User: An exposed asparagine juts from a short helix of putative enoyl-CoA hydratase 1, and a 75-residue minibinder is modelled against it.

The target: MANKIVPKDELVNYIGTKVEPTGWYEVTQERINEFAHCTGDNYFMHVDVEKAKKTDLGGTIAHGLLTLSLTPYLMHNFPVPENMPHGLNYGYDKVRFLAPVRTGKRVRMHGVVQDVHWKDEHNCKFKVGVTVEIEGEEKPALYAEWILYYETVD

The starting binder: GNNMTFKEWLSSLSQDKKIKIVTIIRKAMGAENEEDLKEILEEKLKEIPDLSEEKKEIVREHAREAFKDLKEGQQ

Predicted starting complex, target first:
């Protein structure tokens, strides 16, 4: 889904506004296995279905870092400035892993715009408190204060 | 009036006044609790004396909603 393109001088107007999620994303065993192989984190709770079934969780779970790494993909309806060829991850001020995401569950993300800081005419740090929801569960998978770097051109 | 959205109202203001208002909202979201939020809003809204009480209440409501949304996301 597309983000909202806004004039540069109106981006600050979004401070305090909620960023609504759109669709649900299913966290499949195949996606978990891909992340495990890519990162080298092959801990049995993520990749060994038969062994994980025997635990109190009753099956495999996503890496907490996989859930965090999904945030750029789950990013919908964020205000972004016009004439921005690309944005980059700048960092996070806070990350909390709150609940496990069991294989097969769906997630989506909502946020609240926390800050918009233009360093100069072309460079903006955009901070959003984001929550990754798990379908059907009250406790979210994670909360993070995500800092994006927006770079604009003339 | 109340027949404009908050963002539409902000867009109608000078950049300087817009920045003052959104700065209040940003600081309010950093409050530790509702008592702290109330103190921040009262202190900061005094710094904009030419804003009507009606508009100050609209700012308070927006800030309270933003604060609530952030705290719920952390539960």
């Amino acid at each position: 889904m597309a983000n909202k393109i806004v004039p540069k001088d109106e981006l600050v107007n979004y401070i305090g506004t909620k960023v609504e999620p759109t669709g649900w994303y299913e966290v499949t065993q195949e996606r978990i296995n891909e992340f495990a192989h890519c990162t080298g984190d092959n801990y049995f709770m993520h990749v060994d279905v038969e062994k994980a079934k025997k635990t109190d969780l009753g099956g495999t779970i996503a890496h907490g870092l996989l859930t965090l790494s999904l945030t750029p993909y789950l990013m919908h309806n964020f205000p972004v400035p016009e004439n921005m060829p690309h944005g980059l991850n700048y960092g996070y001020d806070k990350v909390r892993f709150l609940a496990p995401v069991r294989t097969g569950k769906r997630v989506r993300m909502h946020g609240v715009v926390q800050d918009v800081h233009w360093k100069d005419e072309h460079n903006c740090k955009f901070k959003v408190g984001v929550t990754v929801e798990i379908e059907g569960e009250e406790k979210p998978a994670l909360y993070a204060e995500w800092i994006l770097y927006y770079e604009t051109v003339d | 009036g109340n027949n404009m959205t908050f963002k539409e109202w902000l867009s109608s203001l000078s950049q300087d006044k817009k920045i003052k208002i959104v700065t209040i909202i940003r600081k309010a979201m950093g409050a530790e609790n509702e008592e702290d939020l109330k103190e921040i809003l009262e202190e900061k809204l005094k710094e904009i004396p030419d804003l009507s009480e009606e508009k100050k209440e609209i700012v308070r409501e927006h800030a309270r909603e933003a604060f609530k949304d952030l705290k719920e996301g952390q539960q």

How do they meet?

Model: That asparagine is target Asn13, and binder helices 1 and 2 gather around it. Helix 2 continues across target Val12 and Ile15 to Asp115, while helix 4 covers target Gly16, Thr17 and a strand surface bearing Val112, Gln114 and Tyr143. All structures here, and every gain, loss or tie, are computed rather than measured.

User: The first step is F6Y, in helix 1, where binder Phe6 has no lasting contact with the target. Would it hurt the predicted grip?

Model: No, it is predicted to improve it, and this variant becomes the current lead. Tyr6 only grazes target Asn13. Its hydroxyl may suit that polar edge, though so faint a contact explains little.

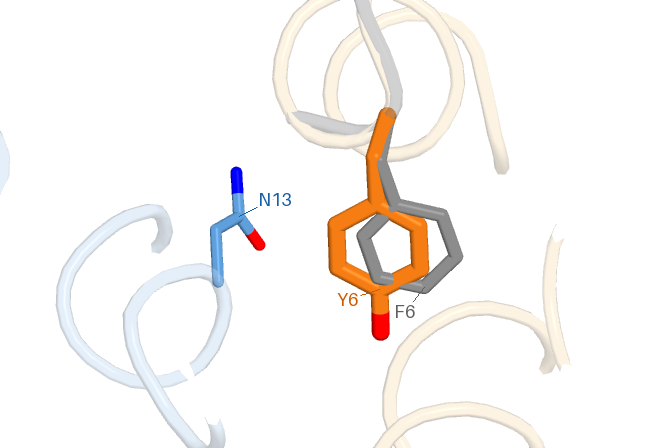
F6Y beside target Asn13, with the old side chain gray, the new one orange and target residues blue. These views use one predicted model apiece and draw its polar contacts as dashes; the description keeps to bonds found in a majority of the models.

User: Binder Lys18, in helix 2, hydrogen-bonds to the backbone of target Asp9 and rests against Asn13. How does K18A alter recognition?

Model: Predicted recognition worsens sharply, and the swap is dropped. No reliable bound arrangement emerges. Alanine probably lacks the reach to meet the target's helix from here.

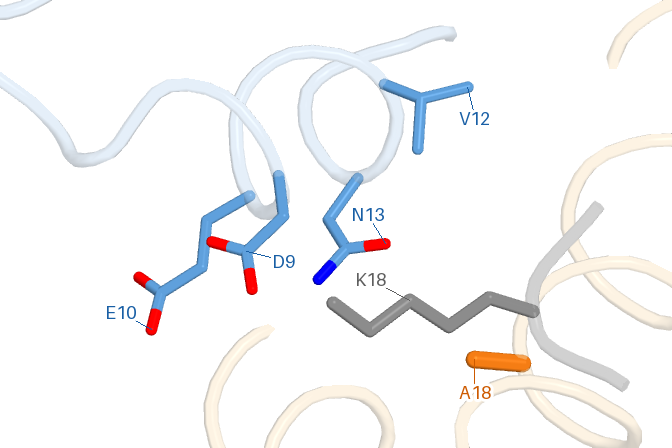
K18A near target Asp9, Glu10, Val12 and Asn13.

User: Binder Arg26, in helix 2, forms a salt bridge with target Asp115. True or false: R26Y would outperform the current lead in predicted binding.

Model: False, it is expected to fall far short, and the variant cannot be placed with confidence. Tyrosine offers the aspartate no positive charge, which is a likely cause.

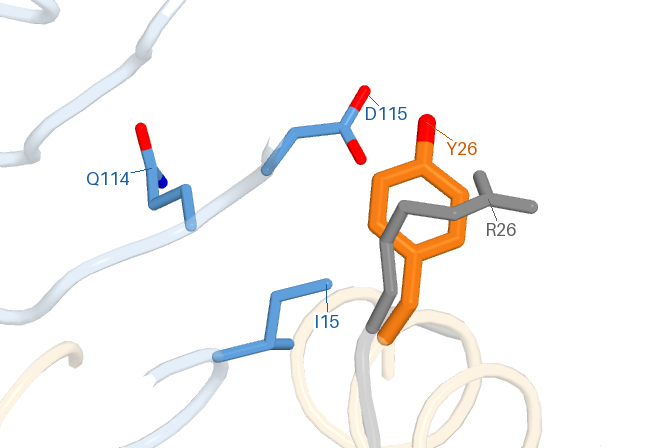
R26Y near target Ile15, Gln114 and Asp115.

User: Y6Q replaces the binder tyrosine that brushes target Asn13. Would it loosen the modelled grip?

Model: Yes, predicted binding weakens greatly, leaving no trustworthy pose, so Tyr6 stays. Since both phenylalanine and tyrosine serve here with little target contact, the aromatic ring may support the binder's own fold.

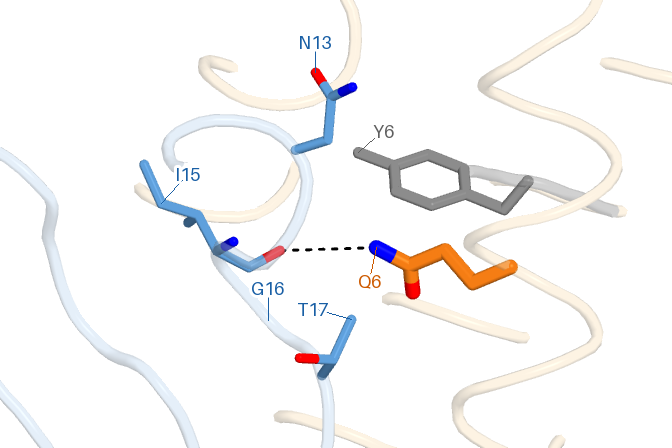
Y6Q near target Asn13, Ile15, Gly16 and Thr17.

User: Binder Gln15, in helix 2, hydrogen-bonds to the backbone of target Asp9. Binder Arg26 pairs with target Asp115, and binder Leu70, in helix 4, lies on target Val112, Gln114 and Tyr143. What does Q15G/R26L/L70F do to recognition?

Model: It becomes much worse in the prediction, with no dependable placement. Glycine could destabilise the helix, leucine cannot form the salt bridge, and phenylalanine may crowd the strands. This step cannot separate those effects.

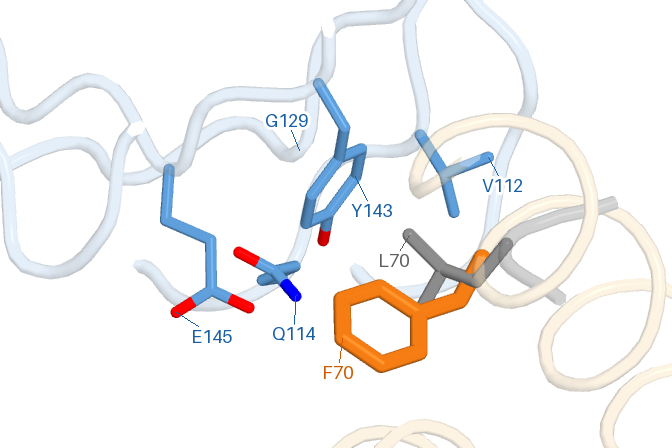
L70F, laid onto the earlier design's pose, near target Val112, Gln114, Gly129, Tyr143 and Glu145.

User: L70I alone changes that same leucine over target Val112, Gln114 and Tyr143. True or false: it would beat the current lead in modelled binding.

Model: False, it is predicted to underperform. Ile70 keeps target Val112 and Gln114 but loses Tyr143. Isoleucine is the same size but branches closer to the backbone, so shape seems to matter here.

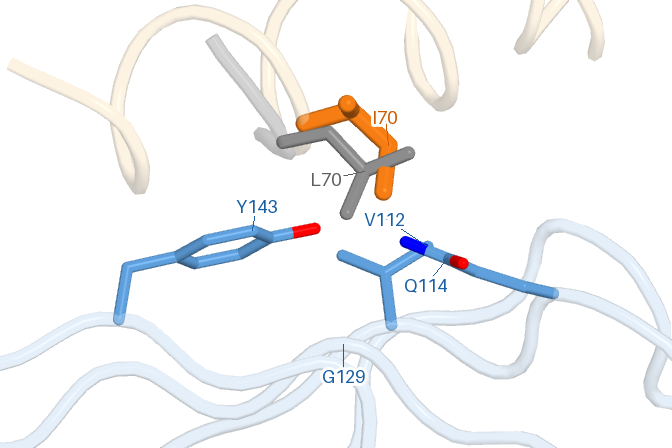
L70I near target Val112, Gln114, Gly129 and Tyr143.

User: Binder Lys7, in helix 1, leans on target Tyr14 and Thr17. Would K7L weaken the predicted hold?

Model: No, the computed hold improves, and K7L joins F6Y in the current lead. Leu7 sits against target Asn13 and Tyr14. A compact hydrophobic side chain plausibly fits beside the aromatic ring better than a flexible, charged one.

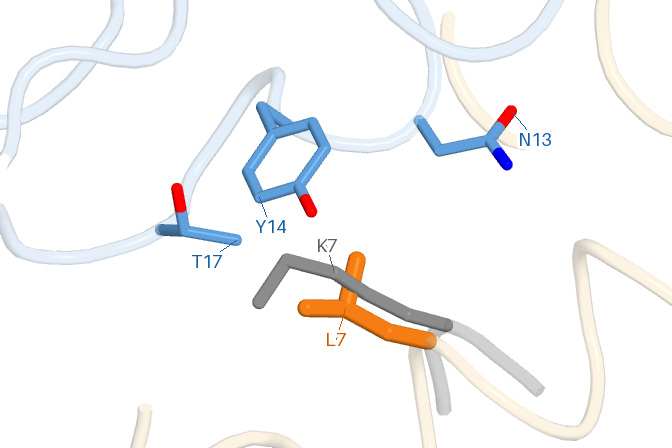
K7L near target Asn13, Tyr14 and Thr17.

User: Binder Ile48 sits in a loop, without persistent target contact. How does I48V affect recognition?

Model: Predicted recognition is essentially unchanged, so Ile48 stays. Valine also remains off the target, and the binder apparently tolerates losing one carbon here.

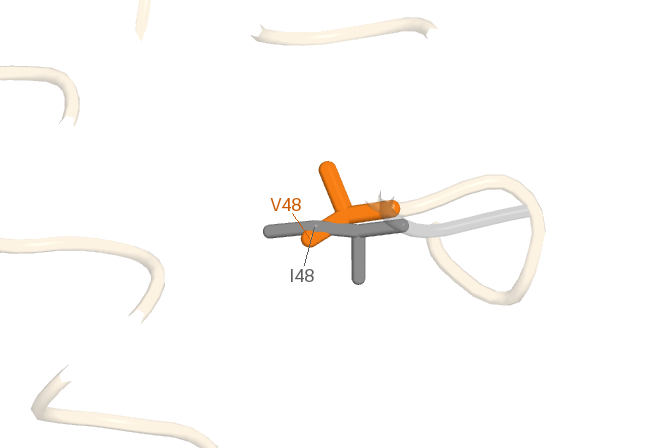
I48V, with no target residue close enough to draw.

User: Binder Leu10, in helix 1, touches target Asn13, and binder Gln15 bonds to the backbone of target Asp9. Binder Gln74, in helix 4, hydrogen-bonds to target Lys94 and touches Tyr143. True or false: L10S/Q15R/Q74M is predicted to outbind the current lead.

Model: False, it is predicted to do far worse. Ser10 hardly reaches target Asn13, Arg15 comes off the target, and Met74 keeps Tyr143 but loses the Lys94 bond. Binder Leu7 gains target Thr17, while binder Ile19 loses target Val12. Lost hydrogen bonds and thinner packing may both contribute, but no swap can be singled out.

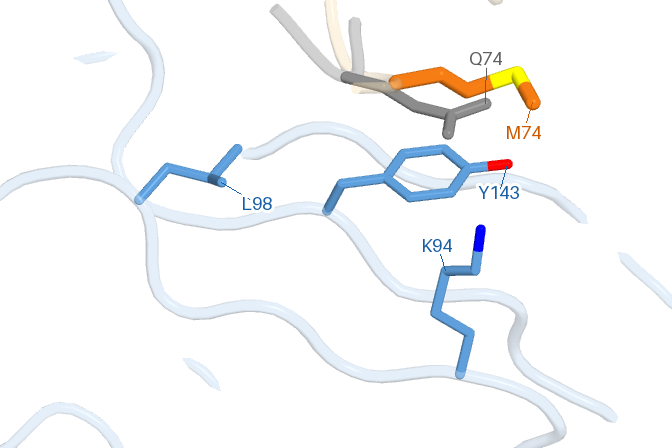
Q74M near target Lys94, Leu98 and Tyr143.

User: Binder Leu10 touches target Asn13, binder Ile25 in helix 2 meets target Ile15, and binder Asp69 in helix 4 skims target Lys18 and Val112. Would L10M/I25V/D69T hurt the predicted grip?

Model: No, it is expected to strengthen it, and all three swaps enter the current lead. Met10 and Val25 keep the same partners, while Thr69 settles against target Val112. Binder Leu70 gains target Gly129, though binder Ile19 and Val22 lose target Val12. Threonine may suit a hydrophobic neighbour better than aspartate does, but the gain belongs to the combination.

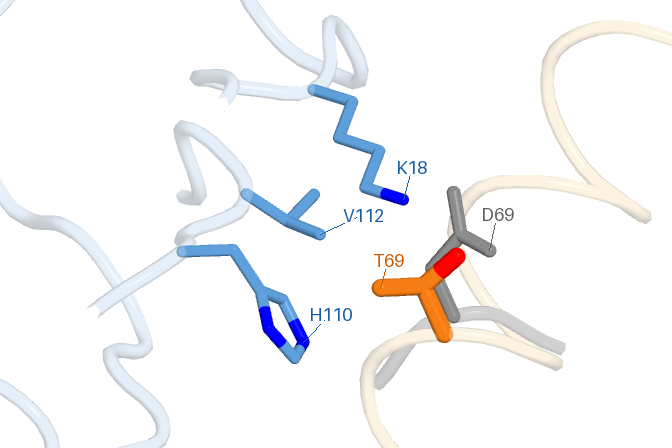
D69T near target Lys18, His110 and Val112.

User: Binder Glu72, in helix 4, has no regular partner on the target. How does E72K change recognition?

Model: Modelled recognition stays about level, and the swap is not kept. Lys72 finds no partner either, which probably explains why reversing the charge matters little. Binder Val22 regains target Val12 without evident benefit.

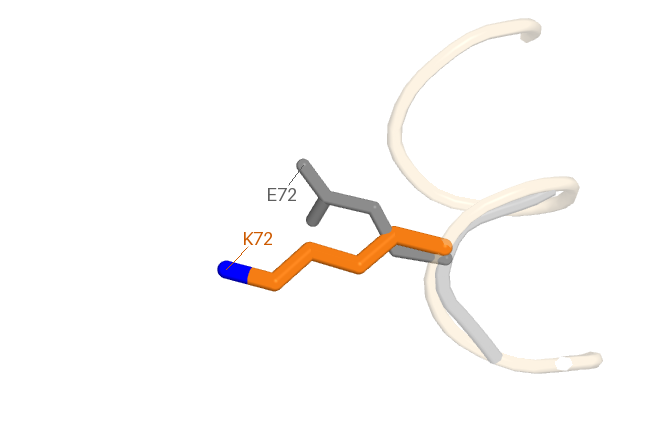
E72K, with no target residue near enough to show.

User: Binder Glu42, in helix 3, also stays clear of the target. True or false: E42K would surpass the current lead in computed binding.

Model: False, the two are predicted to roughly tie, so Glu42 remains. Lys42 does not engage the target, although binder Val22 again picks up target Val12. This charge seems too remote to matter.

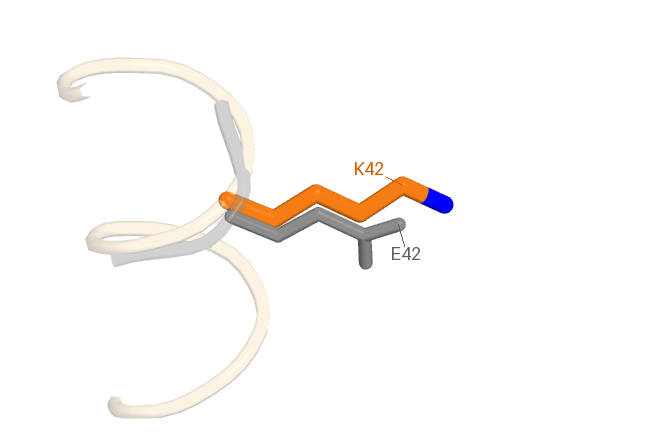
E42K, with no target residue within drawing range.

User: E72D shortens the unpartnered binder Glu72. Would that cost any predicted grip?

Model: No, binding is expected to hold steady, and the current lead stands. Asp72 also makes no lasting contact. Together with E72K, this suggests that the position is fairly indifferent to length and charge.

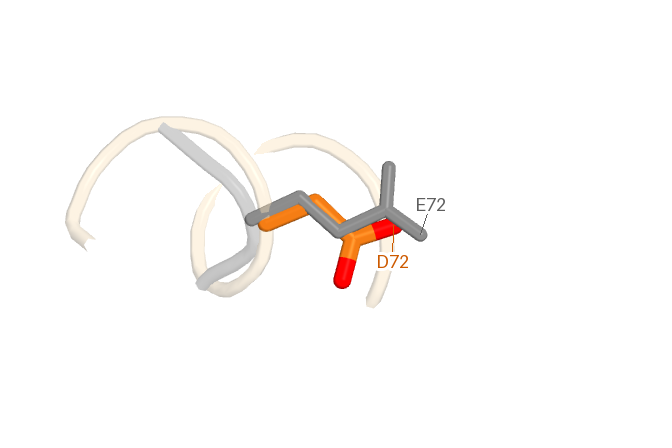
E72D, with no target residue close enough to appear.

User: Binder Val22, in helix 2, rests on target Ile15. How does V22A alter recognition?

Model: Predicted recognition improves, and V22A is carried forward. Though smaller, Ala22 touches both target Val12 and Ile15. Binder Gln15 adds packing against target Asp9, while binder Lys18 gives up its hydrogen bond to that residue's backbone, so that bond appears dispensable. A lone methyl group may let helix 2 sit more snugly.

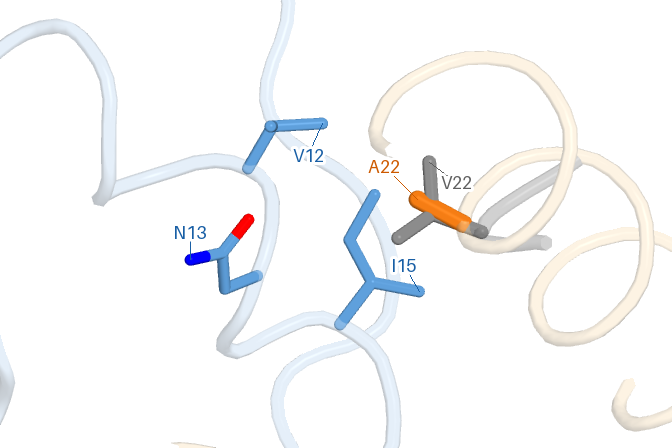
V22A near target Val12, Asn13 and Ile15.

User: Binder Ala22 now nestles against target Val12 and Ile15. True or false: A22Q would outperform it in predicted binding.

Model: False, it is predicted to underperform by a wide margin. Gln22 touches the same residues, but binder Gln15 loses its packing against target Asp9. A long polar side chain probably fits poorly in this tight hydrophobic spot.

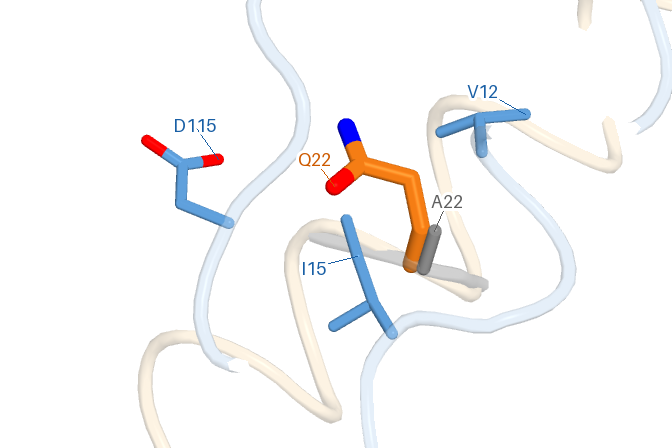
A22Q near target Val12, Ile15 and Asp115.

User: Binder Ser12, in helix 1, makes no consistent target contact. Would S12T harm the modelled hold?

Model: No, predicted binding stays about the same, and Ser12 is retained. Thr12 is likewise out of contact, so its extra methyl group presumably has nothing on the target to meet.

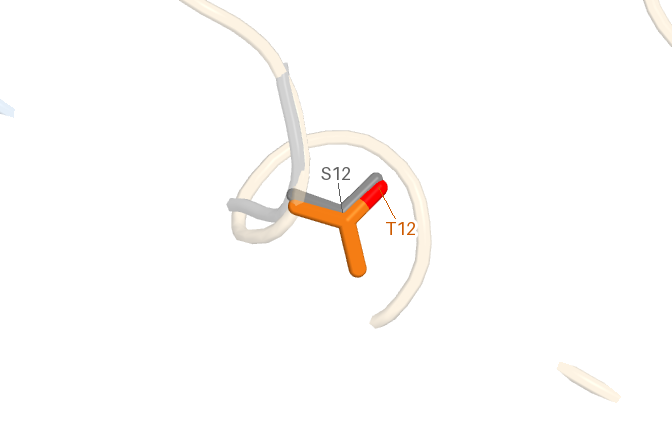
S12T, with no target residue near enough to draw.

User: Binder Val25 touches target Ile15, and binder Arg26 pairs with target Asp115. Binder His62, in helix 4, hydrogen-bonds to the backbone of target Ile15 and lies over Gly16 and Thr17. What does V25L/R26Y/H62F do to recognition?

Model: Computed recognition deteriorates greatly. Tyr26 and Phe62 keep their packing but lose the salt bridge and the hydrogen bond, respectively. Leu25 adds target Gly16, and binder Asn3 now touches target Thr17 and bonds to the backbone of target Lys18. The lost polar links plausibly outweigh these additions. R26Y was damaging alone in an earlier design, while the roles of the other swaps are unresolved.

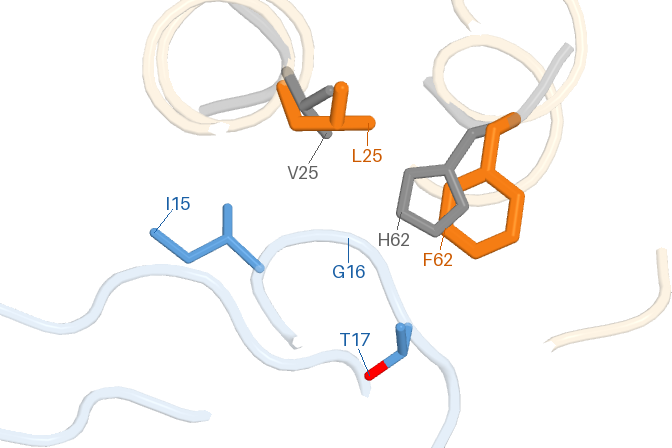
H62F and V25L near target Ile15, Gly16 and Thr17.

User: Binder Leu70 now spans target Val112, Gln114, Gly129 and Tyr143. True or false: L70Y is expected to bind better than the current lead.

Model: False, it is expected to bind less well. Tyr70 keeps only target Gln114. Elsewhere, binder Lys18 gains a salt bridge to target Asp9, binder Met29 reaches target Val112, and binder Gln74 hydrogen-bonds to target Tyr143, yet these do not compensate. As with isoleucine, the likely trouble is a poorer match in shape.

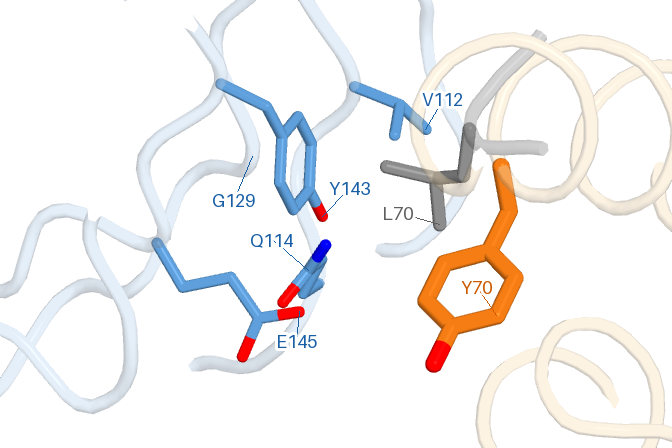
L70Y near target Val112, Gln114, Gly129, Tyr143 and Glu145.

User: Along binder helix 2, Lys18 meets target Asn13, Ala22 meets target Val12 and Ile15, and Val25 meets target Ile15. Would K18A/A22L/V25I hurt the predicted grip?

Model: Yes, modelled binding becomes far weaker. Ala18 loses contact, Leu22 touches target Val12 and Asn13 but no longer Ile15, and Ile25 keeps Ile15, which binder Arg26 now also reaches. Binder Gln15 lets go of target Asp9, and binder Leu7 of target Thr17. Earlier steps cast suspicion on both removing Lys18 and enlarging Ala22, though their shares here are unknown.

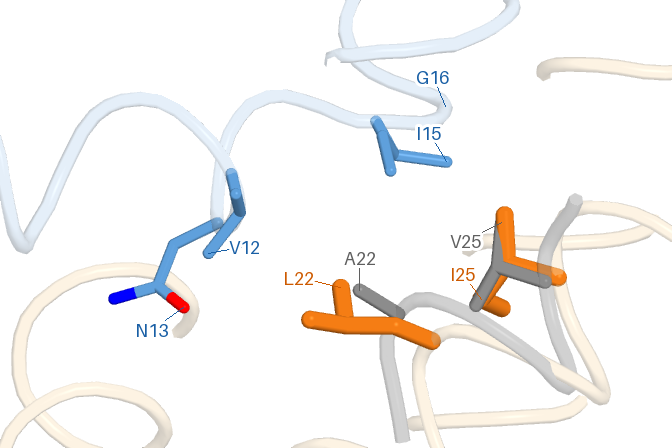
A22L and V25I near target Val12, Asn13, Ile15 and Gly16.

User: Which design comes out best overall?

Model: The one carrying F6Y/K7L/L10M/V22A/I25V/D69T. It is predicted to bind far better than the starting design, and its interface is modelled with confidence.

Its sequence: GNNMTYLEWMSSLSQDKKIKIATIVRKAMGAENEEDLKEILEEKLKEIPDLSEEKKEIVREHAREAFKTLKEGQQ

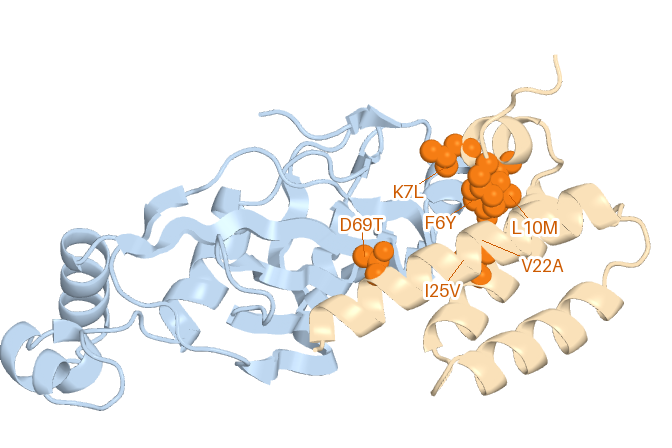
The whole final complex, with the target pale blue, the binder pale orange and side chains that differ from the start as orange spheres.

User: What does this target want from a binder?

Model: The predictions favor closely fitted hydrophobic side chains with polar links around them. Near target Asn13 and Tyr14, they prefer leucine to lysine at binder position 7, and an aromatic ring at 6, with tyrosine ahead of phenylalanine. Against target Val12 and Ile15, position 22 does best as a small alanine. Over the target's strands, position 70 does best as leucine. Binder Met10, Val25 and Thr69 are supported only as a set.

Among polar residues, the predictions favor keeping binder Arg26 opposite target Asp115, and the long binder Lys18 beside target Asn13. The hydrogen bonds from binder Gln15 and His62 to the target backbone, and from binder Gln74 to target Lys94, also look worth keeping, though these residues change only in combined swaps.

The changes to avoid are glutamine at binder position 6, alanine at 18, bulk at 22, loss of the positive charge at 26, and isoleucine or an aromatic ring at 70. The swaps at 12, 42, 48 and 72, all out of contact with the target, leave predicted binding about where it is.